The target is a transporter from Flavobacteriales, possibly just one domain of it.

Target sequence: MSIENYKWGLEFSMPLLLRKERGDLKLSNLKLQEAELGYEQNKVQIGMKINASLNEWENSALQSTIMAQMAQDSKQLLEAERTMFDNGESSLFLINAREVGYLQAVIKKIETQAKNQKSVLEANFYMNRFVR

Starting minibinder: SEAAKNSLESHIEDAIPAARLLLSLAKNLSPADQAEAEKKVAILQKKIRDAKARLREMRENDEDDDEEIEELQMELLEQVEEVADFVLRKSAQ

Backbone model:
Amino acid sequence: MSIENYKWGLEFSMPLLLRKERGDLKLSNLKLQEAELGYEQNKVQIGMKINASLNEWENSALQSTIMAQMAQDSKQLLEAERTMFDNGESSLFLINAREVGYLQAVIKKIETQAKNQKSVLEANFYMNRFVR
Amino acid sequence: SEAAKNSLESHIEDAIPAARLLLSLAKNLSPADQAEAEKKVAILQKKIRDAKARLREMRENDEDDDEEIEELQMELLEQVEEVADFVLRKSAQ
Repeated sequence: MSIENYKWGLEFSMPLLLRKERGDLKLSNLKLQEAELGYEQNKVQIGMKINASLNEWENSALQSTIMAQMAQDSKQLLEAERTMFDNGESSLFLINAREVGYLQAVIKKIETQAKNQKSVLEANFYMNRFVR
Repeated sequence: SEAAKNSLESHIEDAIPAARLLLSLAKNLSPADQAEAEKKVAILQKKIRDAKARLREMRENDEDDDEEIEELQMELLEQVEEVADFVLRKSAQ
């Protein structure tokens, strides 16, 4: 009596337990897939930000070099204008125009150098998140 | 990093002639606007001195804080731009 009743009871219980455990396993697998998809989405987004930061770094480095040359050229124009003024060959209006041009070139040089440094820091920040 | 410190030093070296140019251009403004521009330049000159002193301190103590360096660079740039905006706008009036 007990052996056959135990066999039927065990076989009947086993299918019910397997259904709950299959459901729990499917739920756990869906949570894992969701986490993996979220991780992959973050990885793609970080990769895009790394690329944007590297492009900005390259562009700002080039702009910084160009602006440094423009600031130097503007400085030379101002110095030449001052010399011409001392010789009676210029005016305060022209000196002021050269001063504005030189000031704007210096400001642009500073701006592009700051953007370049910021781009380096941003690239390093996103690369650290990507590597992890 | 040493590259960041060199960048800050370059900002300081560029901000000095910018301050001088702003004072020169401010001489063409009304007396009231010239006085205001000179106040803004004095603030800029103080920020330049403070940044220069901080950079020296970082080098002497072998400190590396690239985020602080970037903040100092942005503070200098923002002050230069504020004063330049004021002087150039008033010059156009």

All structures and binding outcomes here are computed predictions, with no experiments behind them.

## D14N and E81Y

Would D14N with E81Y be a step backward for this binder? Yes, predicted binding worsens, so the starting design remains the parent for further swaps.

On binder helix 1, Asn14 trades Asp14's salt bridge with target Lys109 for hydrogen bonds to Lys109 and Gln113. On helix 3, Tyr81 removes a negative charge near target Glu111 but finds no lasting contact. Binder Ser10 and His11 also lose their hydrogen bonds to the target. Either swap could be responsible.

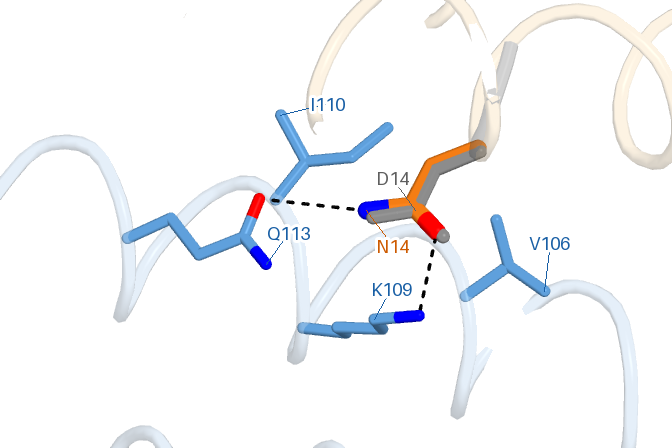
D14N overlaid near target Lys109, Ile110 and Gln113, with the old side chain gray, the new one orange and target residues blue. The close-ups each come from a single predicted structure, whose polar contacts are dashed; the text follows the consensus of the predictions, so the two can differ.

## L21M and N28S

Are L21M and N28S tolerated without loss of affinity? No, predicted affinity falls sharply.

In the parent's first helix, Leu21 nestles against target Glu99, Tyr102 and Leu103, while Asn28 only grazes target Asn96. The mutant cannot be placed reliably. Losing leucine is the likelier cause, though the pair cannot prove it.

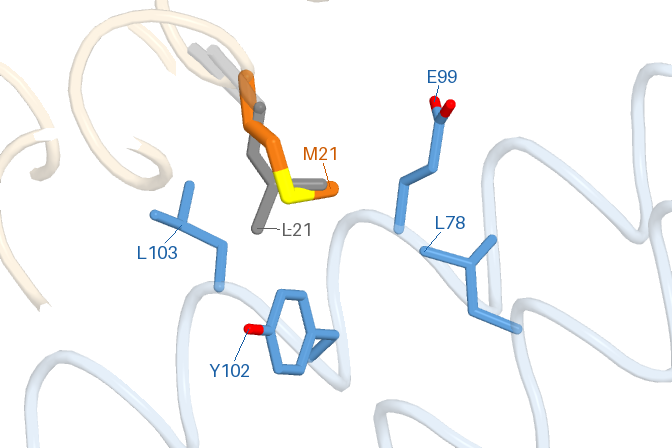
L21M beside target Glu99, Tyr102 and Leu103.

## L21F

Might the L21F mutant bind the target more poorly? Yes, far poorer binding is expected.

Leucine's packing gives way to an uncertain binding arrangement. Phenylalanine is also hydrophobic, which suggests that this patch is selective about size and shape.

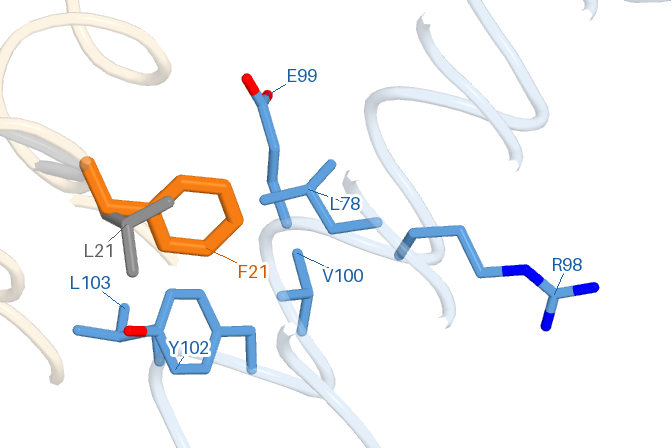
L21F laid onto the parent's pose, near target Glu99, Tyr102 and Leu103.

## E70D

Were the binder to carry E70D, how would it fare? Far worse than the parent, by prediction.

Glu70, on binder helix 3, rests against target Leu121, whereas the mutant has no dependable placement. Aspartate keeps the charge but is one carbon shorter, so reach may matter here.

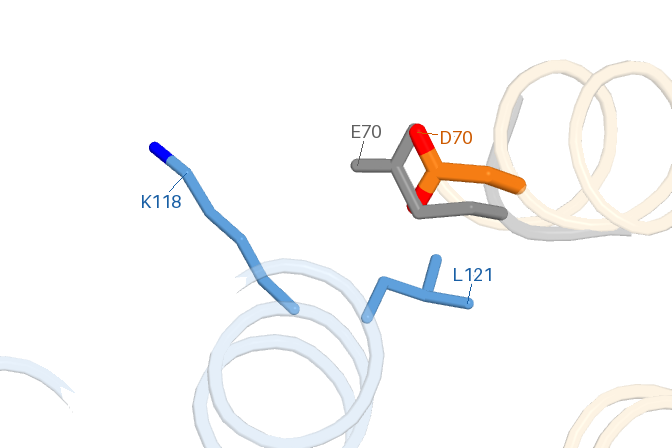
E70D near target Lys118 and Leu121.

## L22W

Does L22W weaken or strengthen the binder's grip? It greatly weakens the modelled grip.

Leu22 on binder helix 1 lies against target Leu103. With tryptophan, no convincing complex emerges, perhaps because the double ring is too bulky to fit between the helices.

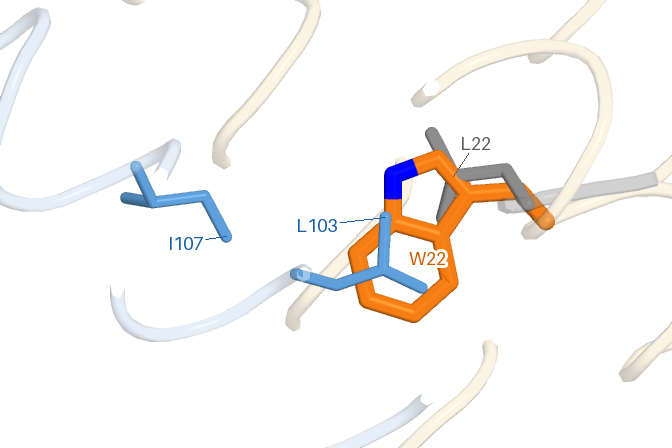
L22W beside target Leu103 and Ile107.

## E70F

Would E70F set this binder back? No, it is a large predicted step forward, and this mutant becomes the parent.

Where binder Glu70 meets only target Leu121, Phe70 spreads across Ala114, Gln117, Lys118 and Leu121. A broad nonpolar ring plausibly suits this surface, since even glutamine and lysine offer carbon-rich stems to lean on.

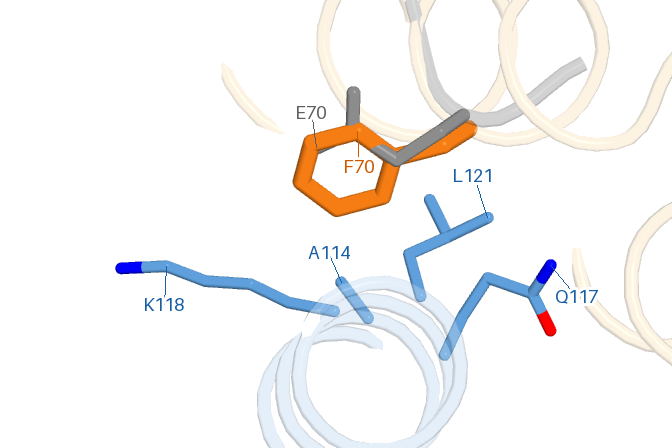
E70F among target Ala114, Gln117, Lys118 and Leu121.

## E67A

Can the binder take E67A without losing affinity? No, computed affinity drops.

Glu67 on binder helix 3 only brushes target Leu121, and Ala67 makes no consistent contact. That small difference does not explain the loss.

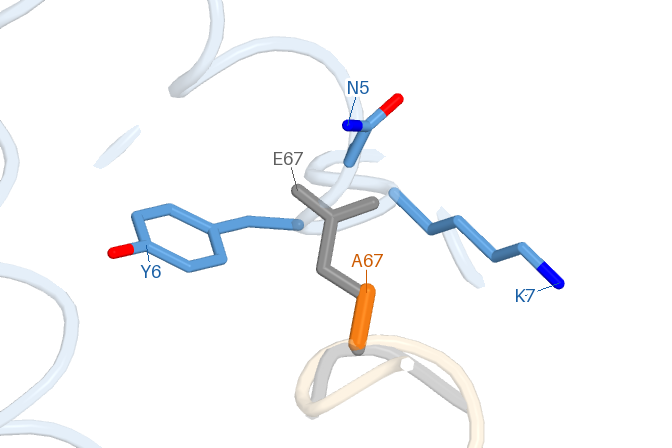
E67A with the parent laid onto the new pose, near target Asn5, Tyr6 and Lys7.

## L77I

Should we expect poorer binding from L77I? Yes, much poorer binding is predicted.

Leu77 on binder helix 3 touches target Ile110 and Glu111, but Ile77 keeps only Ile110. Binder Phe70 also loses target Leu121, although Ser7 and Gln73 gain hydrogen bonds to target Gln117. Isoleucine branches closer to the backbone, which may disturb the fit along the helix.

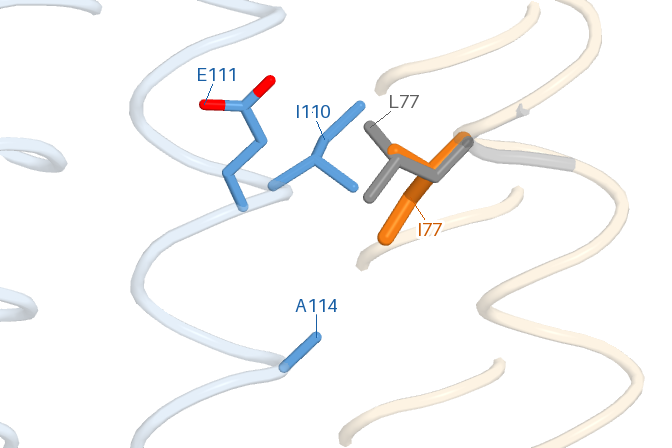
L77I with the parent laid onto the new pose, near target Ile110, Glu111 and Ala114.

## F70L and M74E

How would a binder carrying F70L and M74E compare with the parent? It is predicted to fare far worse.

Binder Leu70 holds on to target Lys118 and Leu121 but gives up Ala114 and Gln117. One turn along, Met74 skims target Ala114, while Glu74 has no stable partner. Reduced packing and the new charge could both contribute.

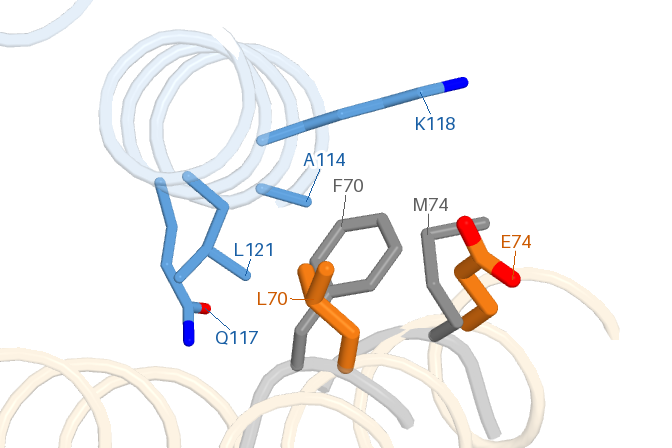
F70L and M74E near target Ala114, Gln117, Lys118 and Leu121.

## A15M and P17S

Do A15M and P17S loosen or tighten the grip? Neither, the predicted grip is essentially unchanged, and the parent stays.

On binder helix 1, Ala15 and Pro17 have only glancing contact with target Ile110 and Tyr102, respectively. Neither replacement engages the target steadily. The binder also sits differently, so a similar outcome need not mean the same interface.

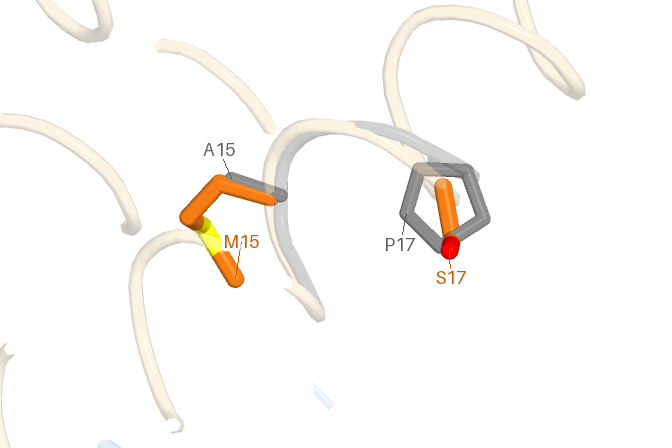
A15M and P17S with the parent laid onto the new pose, and no target residue close enough to draw.

## F70L

Is F70L alone a step backward? Yes, modelled binding worsens greatly.

Binder Leu70 again covers just target Lys118 and Leu121, so the loss does not require M74E. Being hydrophobic seems insufficient here, and the ring's reach to target Ala114 and Gln117 probably matters.

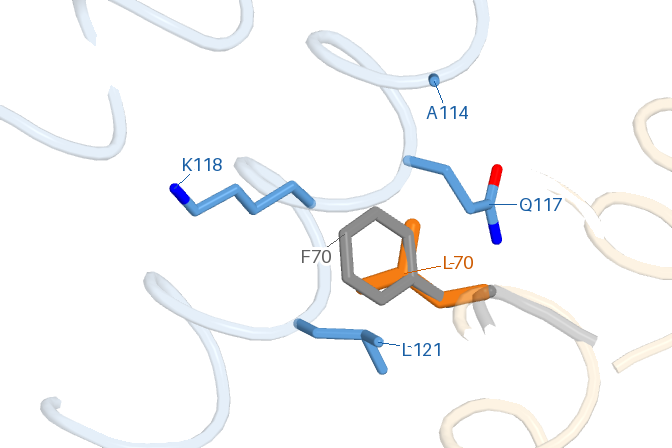
F70L beside target Ala114, Gln117, Lys118 and Leu121.

## L88I

Is L88I tolerated with affinity intact? No, the predicted loss is large.

Leu88 on binder helix 3 sits against target Val100. Ile88 loses that contact and merely grazes target Leu103 and Gln104. Elsewhere, binder His11 picks up target Ala114, while Ser10 loses its hydrogen bond to target Gln113. As at position 77, leucine's shape appears to count.

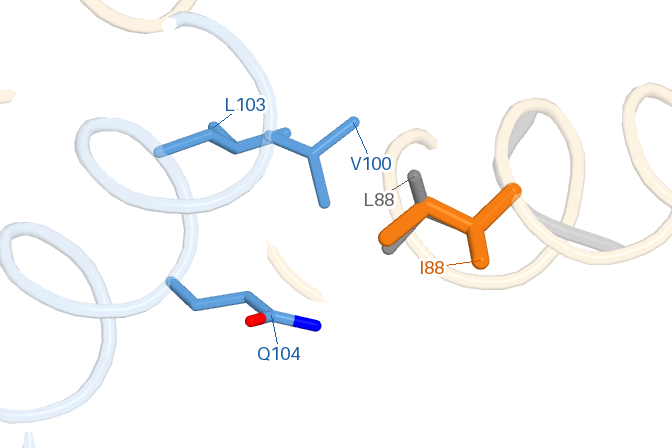
L88I near target Val100, Leu103 and Gln104.

## P17Y

Might the P17Y mutant bind less well? Yes, it is expected to bind far less well.

Binder Pro17 hardly reaches target Tyr102, yet tyrosine here leaves no trustworthy model of the complex. Since serine is tolerated alongside A15M, the ring's bulk is a likelier problem than the loss of proline.

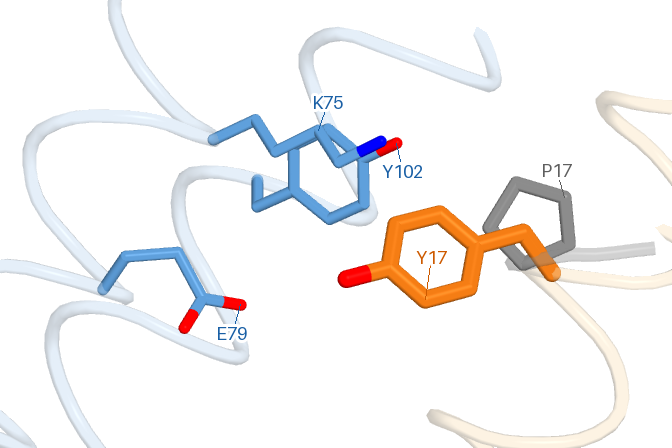
P17Y near target Lys75, Glu79 and Tyr102.

## H11V and P17E

Were the binder to carry H11V and P17E, how would it fare? Better than the parent, the prediction says, and both swaps carry forward.

On helix 1, the parent's His11 touches target Ile110, while Val11 meets both Ile110 and Gln113. Binder Glu17 now lies against target Tyr102 and hydrogen bonds to it. Binder Asp14 and Gln73 also gain contact with target Val106 and Ala114, respectively. Valine offers compact nonpolar packing, and glutamate generally suits a helix better than proline, but neither swap can take the credit alone.

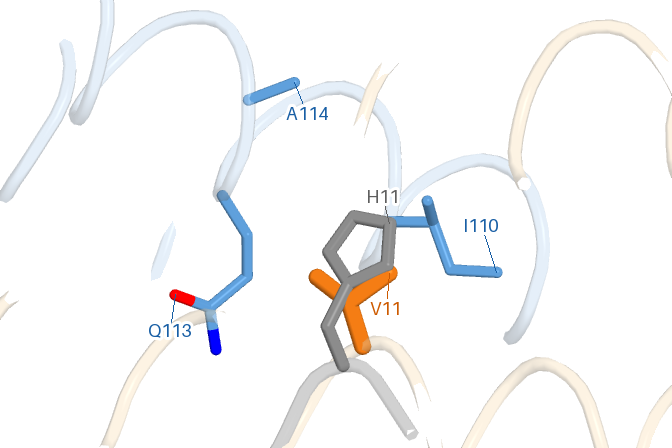
H11V beside target Ile110, Gln113 and Ala114.

## D14A and F70Y

Do D14A and F70Y weaken or strengthen the binder's hold? Neither, the computed hold is about the same, so the parent is retained.

Binder Tyr70 covers the same target residues as Phe70. Ala14 keeps target Ile110 but loses Val106 and Lys109, salt bridge included. That bridge may be dispensable, unless tyrosine is offsetting its loss.

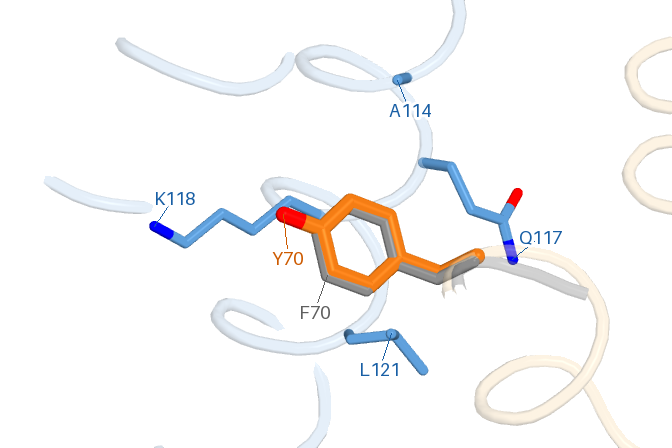
F70Y among target Ala114, Gln117, Lys118 and Leu121.

## L25M

Would L25M be a step backward? No, in predicted binding it is more like standing still, and the swap is not kept.

On binder helix 1, Met25 preserves leucine's contacts with target Glu99 and Val100 and adds Leu103. A flexible nonpolar chain apparently fits, but the extra contact brings no clear gain.

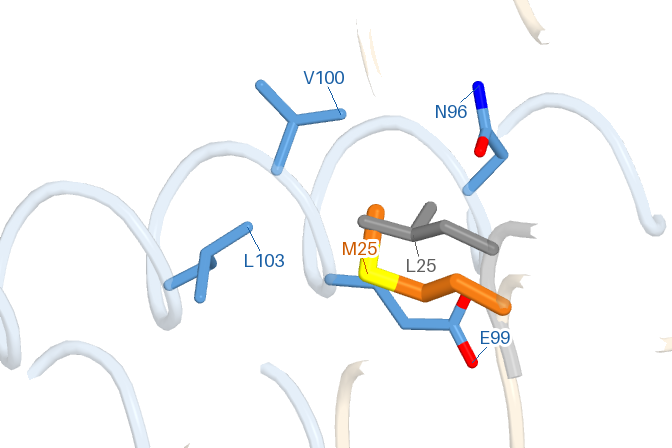
L25M near target Glu99, Val100 and Leu103.

## What the predictions favor

The best design in the series carries H11V, P17E and E70F, and is predicted to bind far better than the start.

Its sequence: SEAAKNSLESVIEDAIEAARLLLSLAKNLSPADQAEAEKKVAILQKKIRDAKARLREMRENDEDDDEEIFELQMELLEQVEEVADFVLRKSAQ

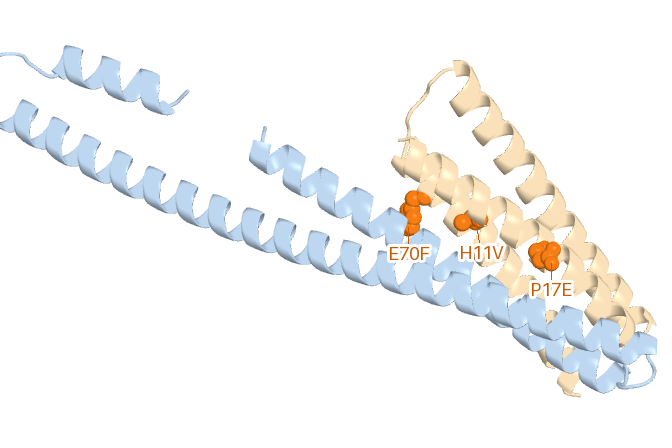
The whole final complex, with the target pale blue, the binder pale orange and the H11V, P17E and E70F side chains as orange spheres.

Binder helices 1 and 3 carry the interface. The clearest preference is for an aromatic ring at binder position 70, spanning target Ala114, Gln117, Lys118 and Leu121. Phenylalanine serves, as does tyrosine alongside D14A, while leucine and acidic residues fall well short.

The predictions also favor leucine at binder positions 21, 22, 77 and 88, facing the target's nonpolar stretch from Val100 to Ile110. They argue against large rings at 21 and 22 and against isoleucine at 77 and 88. Position 25 accepts leucine or methionine.

On helix 1, the favored pair is a compact Val11 against target Ile110 and a hydrogen-bonding Glu17 against target Tyr102, with tyrosine best avoided at 17. Binder Glu67 is preferred to alanine for reasons the contacts leave open. Above all, the predictions favor side chains shaped to their own patch, since on this target one hydrophobic residue seldom stands in for another.